The target is a protein-disulfide reductase DsbD domain-containing protein from Steroidobacter.

Target sequence: MRLRNLLLATVATLISTTAVHANDADTAVKWQWRVEPSAVKPGEDAEIIFSAAIPEGFILYSSDFSAELGPRPAKFSYEARDDIEIKGPIAAVESKRKKDKVFGSEYSYFANRAEFRQKVRVLKSDTTLTGRIDGQTCQEKDGVCLLFKEPFSIRLN

Starting nanobody, numbered sequentially along the chain: QVQLVESGGGSVQAGGSLRLSCAASGSISSFYVVGWFRQAPGKEREGVAALIVRKGSPYYANSVKGRFTVSLDNAKNTVYLQMNSLKPEDTALYYCAAVSEGVLWGWISGSLGYWGQGTQVTVSA

Predicted structure:
């Protein structure tokens, strides 16, 4: 075994992996979810709580606005099921509002953290709700905007 | 892939008029919004006018409303900004921008749209 070949292989591997993962982690919104109550029986109501950690310097546009000339609001889509009833619209918790003075568009947003709540009724045992969150973030200072699609799978009981 | 090229800038005295043009290399009718932005020295880039392409609906910054008109000529694949009653505070580098999905928010959304290189407008007192 020759020492020169071993040193070249280790150096190349370390450089490649570190750079890629650091960049992705710095700009992505990190989603979590939980269900309250955590043990839902058939016929009972529950609330799904979506939480987002927003990278420093970014904002996340909320779900509770609509503007023809504006950023893309967060959209929560659920796969159709006969064992879970979606009760009403997603609720954004304490989103901030802003009106663009230039074009007059109103929008809602979060910085640092976001919370959304979805009321559901569980109709059967052993139920899992799947879907996707589509949305937009922007960096406040440099104007870089990112579209995202976040799949989720949530066991209700 | 779309390129946007601005023209029609220049120097004019206060009260004068200029017409800016923005020629697109691809079909401009495929965009959702086209618009004009400007940046003066030492200031942030700001929106001036925007047009919802399919509806023909114009939007204007308060500082230019009644003086500037945005329009689209589909046959020439060109967006215009008619600037009347020009003031020294209108001095700036003027940019054309277009987006294919409803995100012209606005001046800060560079990754989701196309921008021209700009044309200089200078208004002397």
């Amino acid at each position: 075994m020759r020492l020169r070949n071993l040193l070249l292989a280790t150096v190349a591997t370390l450089i490649s992996t570190t750079a890629v993962h650091a960049n992705d982690a710095d700009t992505a919104v990190k989603w979590q979810w939980r269900v309250e109550p955590s043990a839902v029986k058939p016929g009972e109501d529950a609330e799904i709580i979506f939480s987002a950690a927003i990278p420093e310097g970014f904002i996340l546009y909320s779900s509770d606005f609509s503007a023809e000339l504006g950023p893309r609001p967060a959209k929560f889509s659920y796969e159709a099921r006969d064992d879970i009833e979606i009760k009403g619209p997603i609720a954004a918790v304490e989103s901030k509002r802003k009106k663009d003075k230039v074009f007059g568009s109103e929008y809602s947003y979060f910085a640092n953290r976001a919370e959304f709540r979805q009321k559901v009724r569980v109709l059967k045992s052993d139920t899992t709700l799947t879907g996707r969150i589509d949305g937009q973030t922007c960096q406040e200072k440099d104007g870089v905007c990112l579209l995202f699609k976040e799949p989720f799978s949530i066991r209700l009981n | 892939q779309v390129q946007l090229v601005e023209s029609g800038g220049g120097s004019v005295q206060a009260g004068g008029s200029l017409r800016l043009s923005c020629a697109a290399s691809g079909s401009i009718s495929s965009f959702y919004v086209v618009g004009w932005f400007r940046q003066a020295p030492g200031k942030e880039r700001e929106g001036v006018a925007a047009l919802i392409v399919r509806k023909g609906s114009p939007y204007y910054a308060n500082s230019v409303k009644g003086r500037f008109t945005v329009s689209l000529d589909n046959a020439k694949n060109t967006v215009y900004l008619q600037m009347n009653s020009l003031k020294p505070e209108d001095t700036a580098l003027y940019y054309c921008a277009a987006v294919s999905e409803g995100v012209l928010w606005g001046w800060i959304s560079g990754s989701l749209g196309y921008w021209g290189q700009g044309t200089q407008v200078t208004v002397s007192a």

Every structure and binding effect here is a computer prediction, not a measurement.

## Variant 1

Problem: Do S109D, S111R and L112G, in the binder's CDR3 loop, help or hurt predicted binding?

Solution: Neither. Despite two added charges, the variant, like the start, has no reliably modelled position on the target. The start remains the best design so far.

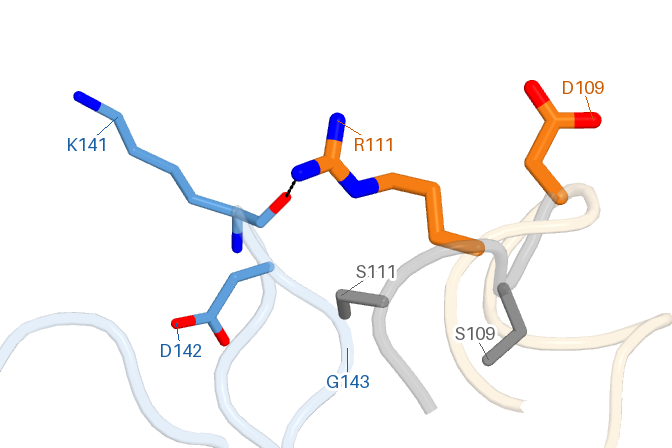
S109D and S111R with target Lys141, Asp142 and Gly143, designs overlaid, showing old side chains in gray, new in orange and target residues in blue. These views use one predicted model apiece and draw its polar contacts as dashes; a bond that most other predictions lack is treated as absent in the text.

## Variant 2

Problem: True or false: I108K and S111V in CDR3 would favor binding.

Solution: False; predicted binding is about the same. One position gains a charge and the other becomes hydrophobic, but the binder's placement stays uncertain. Neither change is kept.

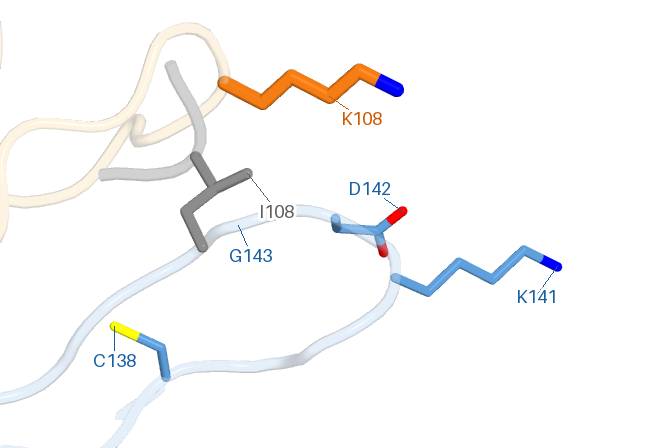
I108K with target Cys138, Lys141 and Asp142.

## Variant 3

Problem: What's the verdict on V103S and S109G in CDR3?

Solution: Indifferent: no real change is predicted. These smaller residues bring no trustworthy contacts, and the start stays in place.

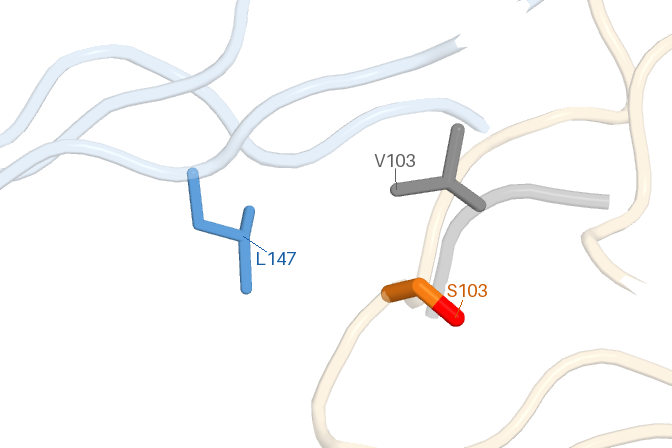
V103S with target Leu147, designs overlaid.

## Variant 4

Problem: Do Y32F in CDR1, A50R in CDR2 and S111G in CDR3 tend to improve or spoil binding?

Solution: They are predicted to spoil it and are dropped. Two hydroxyls go and a long, charged arginine replaces alanine, but without a dependable structure the cause is unclear.

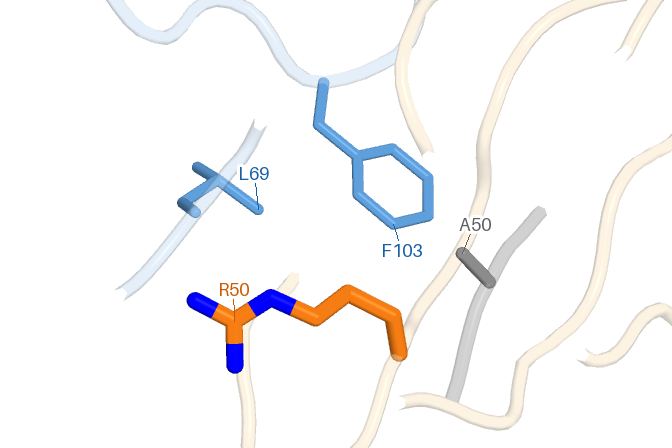
A50R with target Leu69 and Phe103.

## Variant 5

Problem: Good or bad for binding: I52K in CDR2, with W105N and W107Y in CDR3?

Solution: Bad, by prediction. All three positions become more polar, though no reliable contacts show whether that matters. The start is retained.

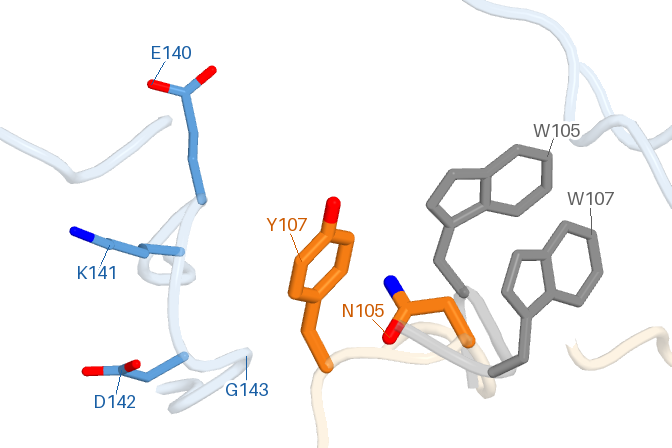
W105N and W107Y with target Glu140, Lys141 and Asp142, designs overlaid.

## Variant 6

Problem: True or false: Y59I in CDR2 and L112I in CDR3 would cost the binder some binding.

Solution: True, predicted binding falls, and both are discarded. Isoleucine lacks tyrosine's ring and hydroxyl, but the structures are too uncertain to blame that loss.

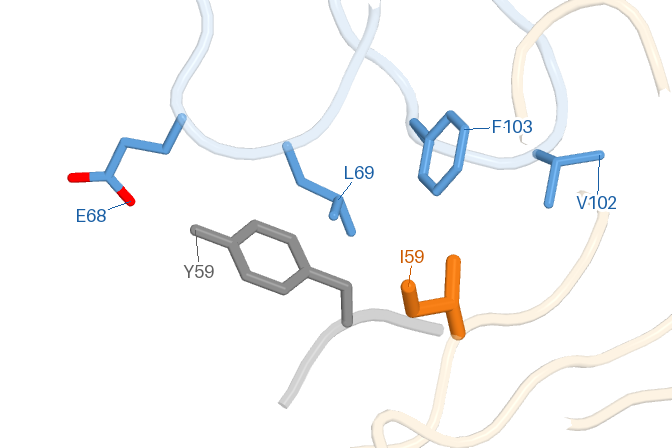
Y59I with target Glu68, Leu69 and Phe103.

## Variant 7

Problem: Do Y32N, Y59M and W105M, one in each CDR, help or hurt?

Solution: They hurt predicted binding and are left behind. Three aromatic rings disappear, again with no dependable contacts to explain the result.

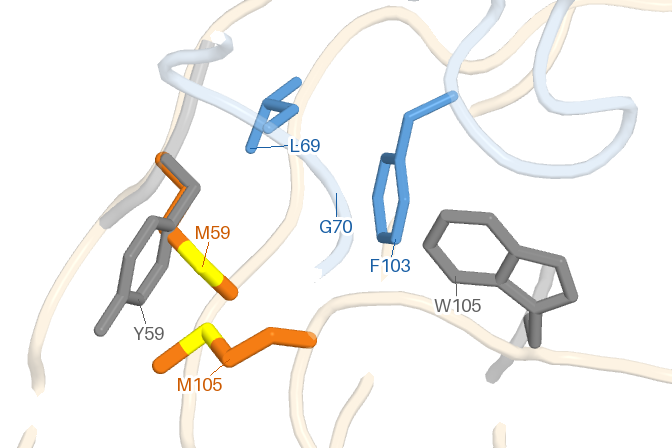
W105M and Y59M with target Leu69, Gly70 and Phe103, designs overlaid.

## Variant 8

Problem: True or false: relative to the start, W107F and G110K in CDR3 would favor binding.

Solution: True, as modelled, and this becomes the best design so far. The binder now has a credible position on the target. Its Phe107 brushes the target's Tyr61, Asp100, Tyr107, Cys138 and Cys145, while its Lys110 makes no lasting contact. A smaller ring may sit more easily among these aromatic and sulfur-containing residues, but neither change is tested alone.

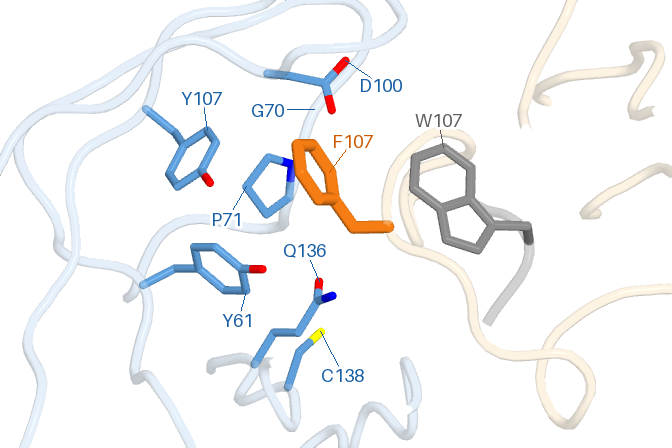
W107F with target Tyr61, Asp100, Tyr107 and Cys138, designs overlaid.

## Variant 9

Problem: What's the verdict on S57N in CDR2, with G106F and F107M in CDR3?

Solution: Unfavorable: weaker predicted binding, so none is kept. Beforehand, the binder's Ser57 grazes target Glu68, its Gly106 grazes target Asp100 and Phe103, and its Phe107 makes the light contacts just described. Afterward, the placement is unreliable. A ring in place of glycine may crowd the interface or restrict the loop.

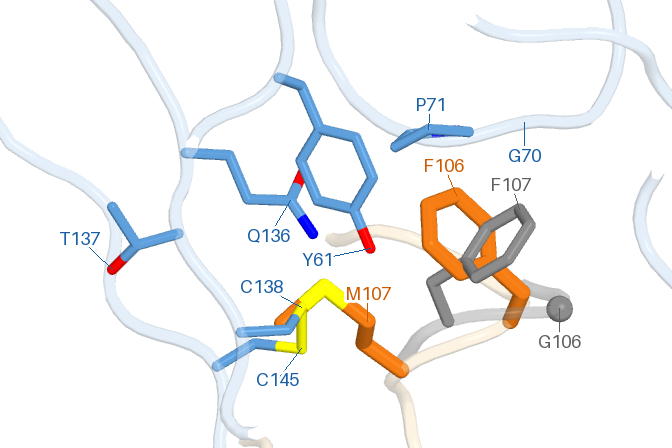
F107M and G106F with target Tyr61, Cys138 and Cys145, designs overlaid.

## Variant 10

Problem: Do I52F in CDR2, with L104N and S109T in CDR3, tend to improve or spoil binding?

Solution: They are expected to spoil it and are set aside. In the best design so far, Ile52 rests against target Glu68 and Leu69, Leu104 lies on target Gly70 and Pro71, and Ser109 skims target Gly143 to Cys145. The variant has no dependable placement. Phenylalanine may fit poorly in isoleucine's spot, though the other changes could contribute.

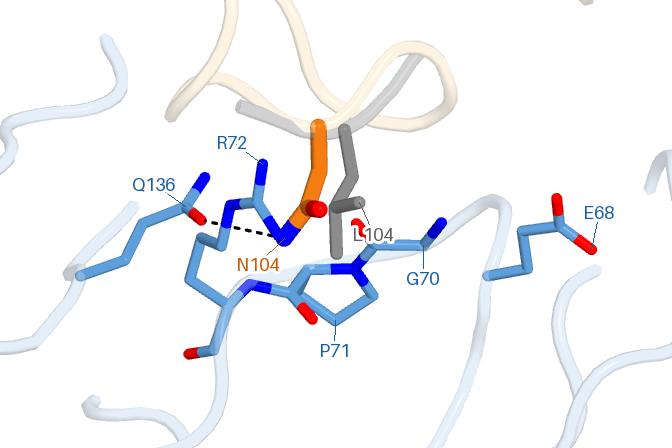
L104N with target Gly70, Pro71 and Gln136.

## Variant 11

Problem: Good or bad for binding: I52Y in CDR2 and L104A in CDR3?

Solution: Very bad, by prediction, and both are rejected. The same packing by Ile52 and Leu104 gives way to an uncertain structure. A second setback with a ring at binder position 52 suggests limited room beside target Glu68 and Leu69, although position 104 changes both times too.

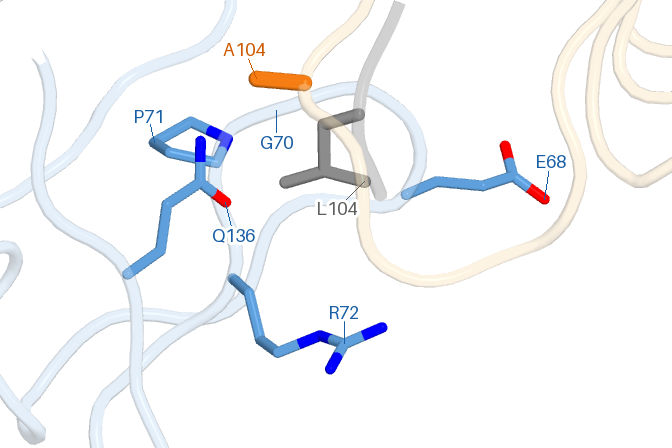
L104A with target Gly70, Pro71 and Gln136, designs overlaid.

## Variant 12

Problem: True or false: V99E, L104G and W105K in CDR3 would cost the binder some binding.

Solution: False; it gains predicted binding, and all three carry forward. Binder Val99 has no stable contact, whereas the negatively charged Glu99 forms a salt bridge with target Arg72. Gly104 gives up leucine's packing and only grazes target Pro73. Lys105 trades tryptophan's packing against target Leu69 and Phe103 for light contacts along the target loop from Ser66 to Pro73.

The charge pairing and a more flexible CDR3 may outweigh the lost packing. Leu104 is evidently dispensable in this combination.

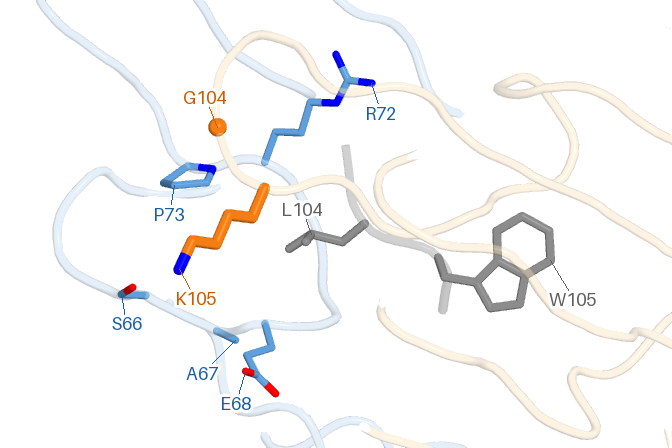
W105K and L104G with target Ser66, Glu68, Arg72 and Pro73, designs overlaid.

## Variant 13

Problem: Do G102R and S111D in CDR3 help or hurt?

Solution: They help predicted binding, giving a new best design so far. Binder Gly102 only skims target Arg72. Arg102 hydrogen-bonds to the backbone of target Ala67, Glu68, Gly70 and Pro71, lies against Glu68 and Arg72, and bonds to Arg72 through its own backbone. Arginine's several hydrogen-bond donors plausibly suit this loop's carbonyl oxygens. Asp111 loses serine's bond to the backbone of target Cys145 and gains no lasting contact.

The binder also shifts: its Lys55 settles against target Glu68, its Gly104 backbone bonds to target Gln136, and its Tyr59 loses a hydrogen bond to Glu68. The gain therefore cannot be assigned to arginine alone.

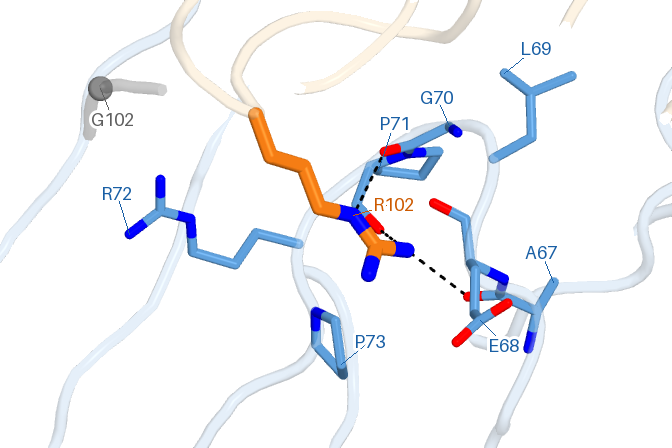
G102R with the target loop from Ala67 to Pro73, designs overlaid.

## Variant 14

Problem: True or false: K55S in CDR2, with V103G and S109E in CDR3, would favor binding.

Solution: True, in the model, and all three are kept. Binder Lys55's packing and salt bridge with target Glu68 become a hydrogen bond from Ser55. Val103's packing against target Leu147 gives way to a backbone hydrogen bond from Gly103 to target Gln136. Position 109 has no stable contact before or after, and binder Arg102 adds packing against target Gly70. Smaller residues may let the loops settle closer, though their separate contributions are unknown.

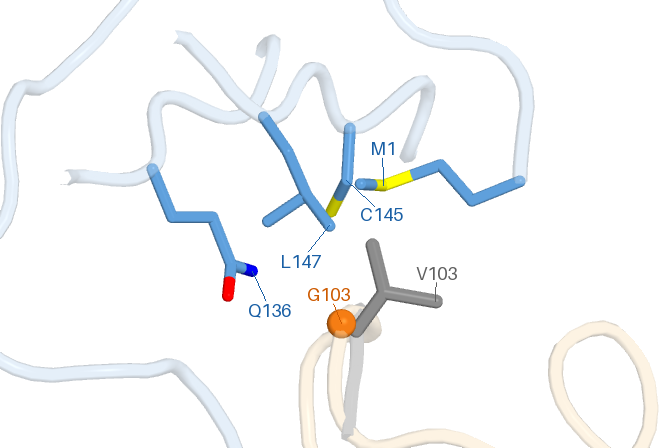
V103G with target Gln136, Cys145 and Leu147.

## Variant 15

Problem: What's the verdict on Y59D in CDR2, with R102T and K110F in CDR3?

Solution: Strongly unfavorable: much weaker predicted binding, so none is adopted. Beforehand, binder Tyr59 bonds to the backbone of target Glu68 and Leu69 and rests on Leu69, Phe103 and Ser105. Binder Arg102 grips the target loop, and Lys110 lies against target Gly143. The variant cannot be placed reliably. Threonine is probably too short to reproduce arginine's bonds, and aspartate removes a ring while bringing negative charge near Glu68.

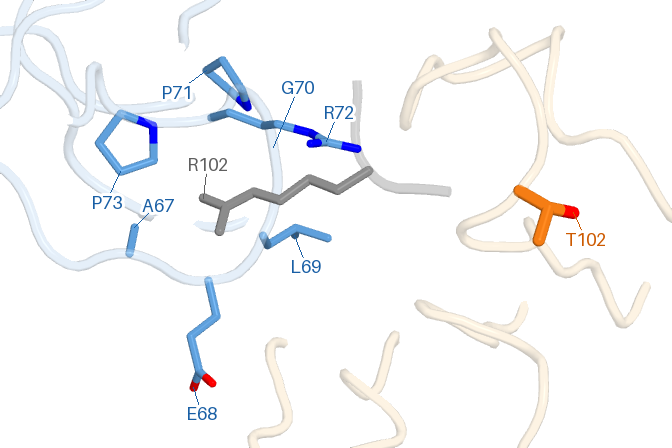
R102T with the target loop from Ala67 to Pro73, designs overlaid.

## Variant 16

Problem: Do Y32K in CDR1, with I52F and Y59F in CDR2, tend to improve or spoil binding?

Solution: They are predicted to spoil it badly and are dropped. Beforehand, binder Tyr32 bonds to the backbone of target Glu68 and Gly70, beside the contacts of Ile52 and Tyr59. Afterward, no placement is dependable. Losing both tyrosine hydroxyls may loosen the hold on the loop, and a ring at position 52 is again suspect.

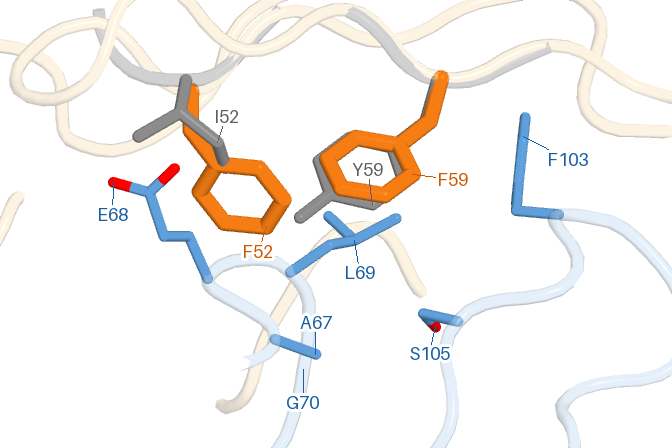
Y59F and I52F with target Glu68, Leu69 and Phe103, designs overlaid.

## What the target wants

The overall best is variant 14, with a confidently modelled interface and far better predicted binding than the start. It carries K55S, V99E, G102R, V103G, L104G, W105K, W107F, S109E, G110K and S111D.

Final sequence: QVQLVESGGGSVQAGGSLRLSCAASGSISSFYVVGWFRQAPGKEREGVAALIVRSGSPYYANSVKGRFTVSLDNAKNTVYLQMNSLKPEDTALYYCAAESERGGKGFIEKDLGYWGQGTQVTVSA

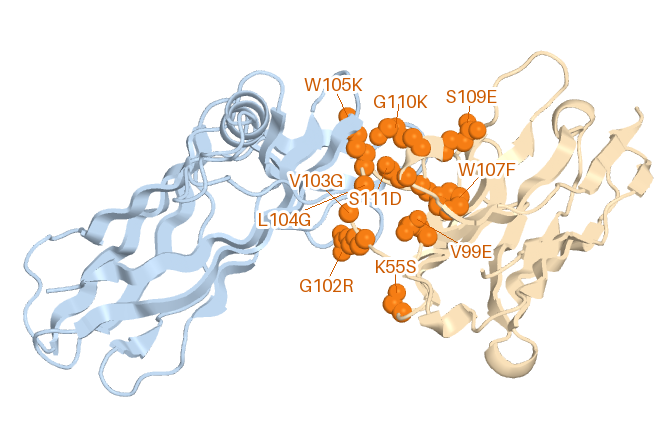
The final complex, with the target pale blue, the binder pale orange and side chains that differ from the start as orange spheres.

The predictions favor hydrogen-bond donors around the target loop from Ala67 to Arg72. Binder Tyr32, Tyr59 and Arg102 reach its backbone, while the small hydroxyl side chains of Ser55 and Ser57 bond to Glu68. Target Leu69 takes hydrophobic cover from binder Ala50, Ile52, Tyr59 and Phe107, the last two also resting on target Phe103.

On the neighboring strands, the models favor glycines at binder positions 103 and 104, whose backbones bond to target Gln136. The long, flexible binder Lys105 lies against target Cys138, Gly143 and Cys145 and bonds to the backbone of Gln139 and Glu140, while binder Lys110 also covers Gly143. Binder Glu99's earlier salt bridge is not among the final contacts.

The predictions argue against replacing binder Tyr32, Tyr59 or Arg102, and against a ring or lysine at position 52. Each warning rests on changes made in combination.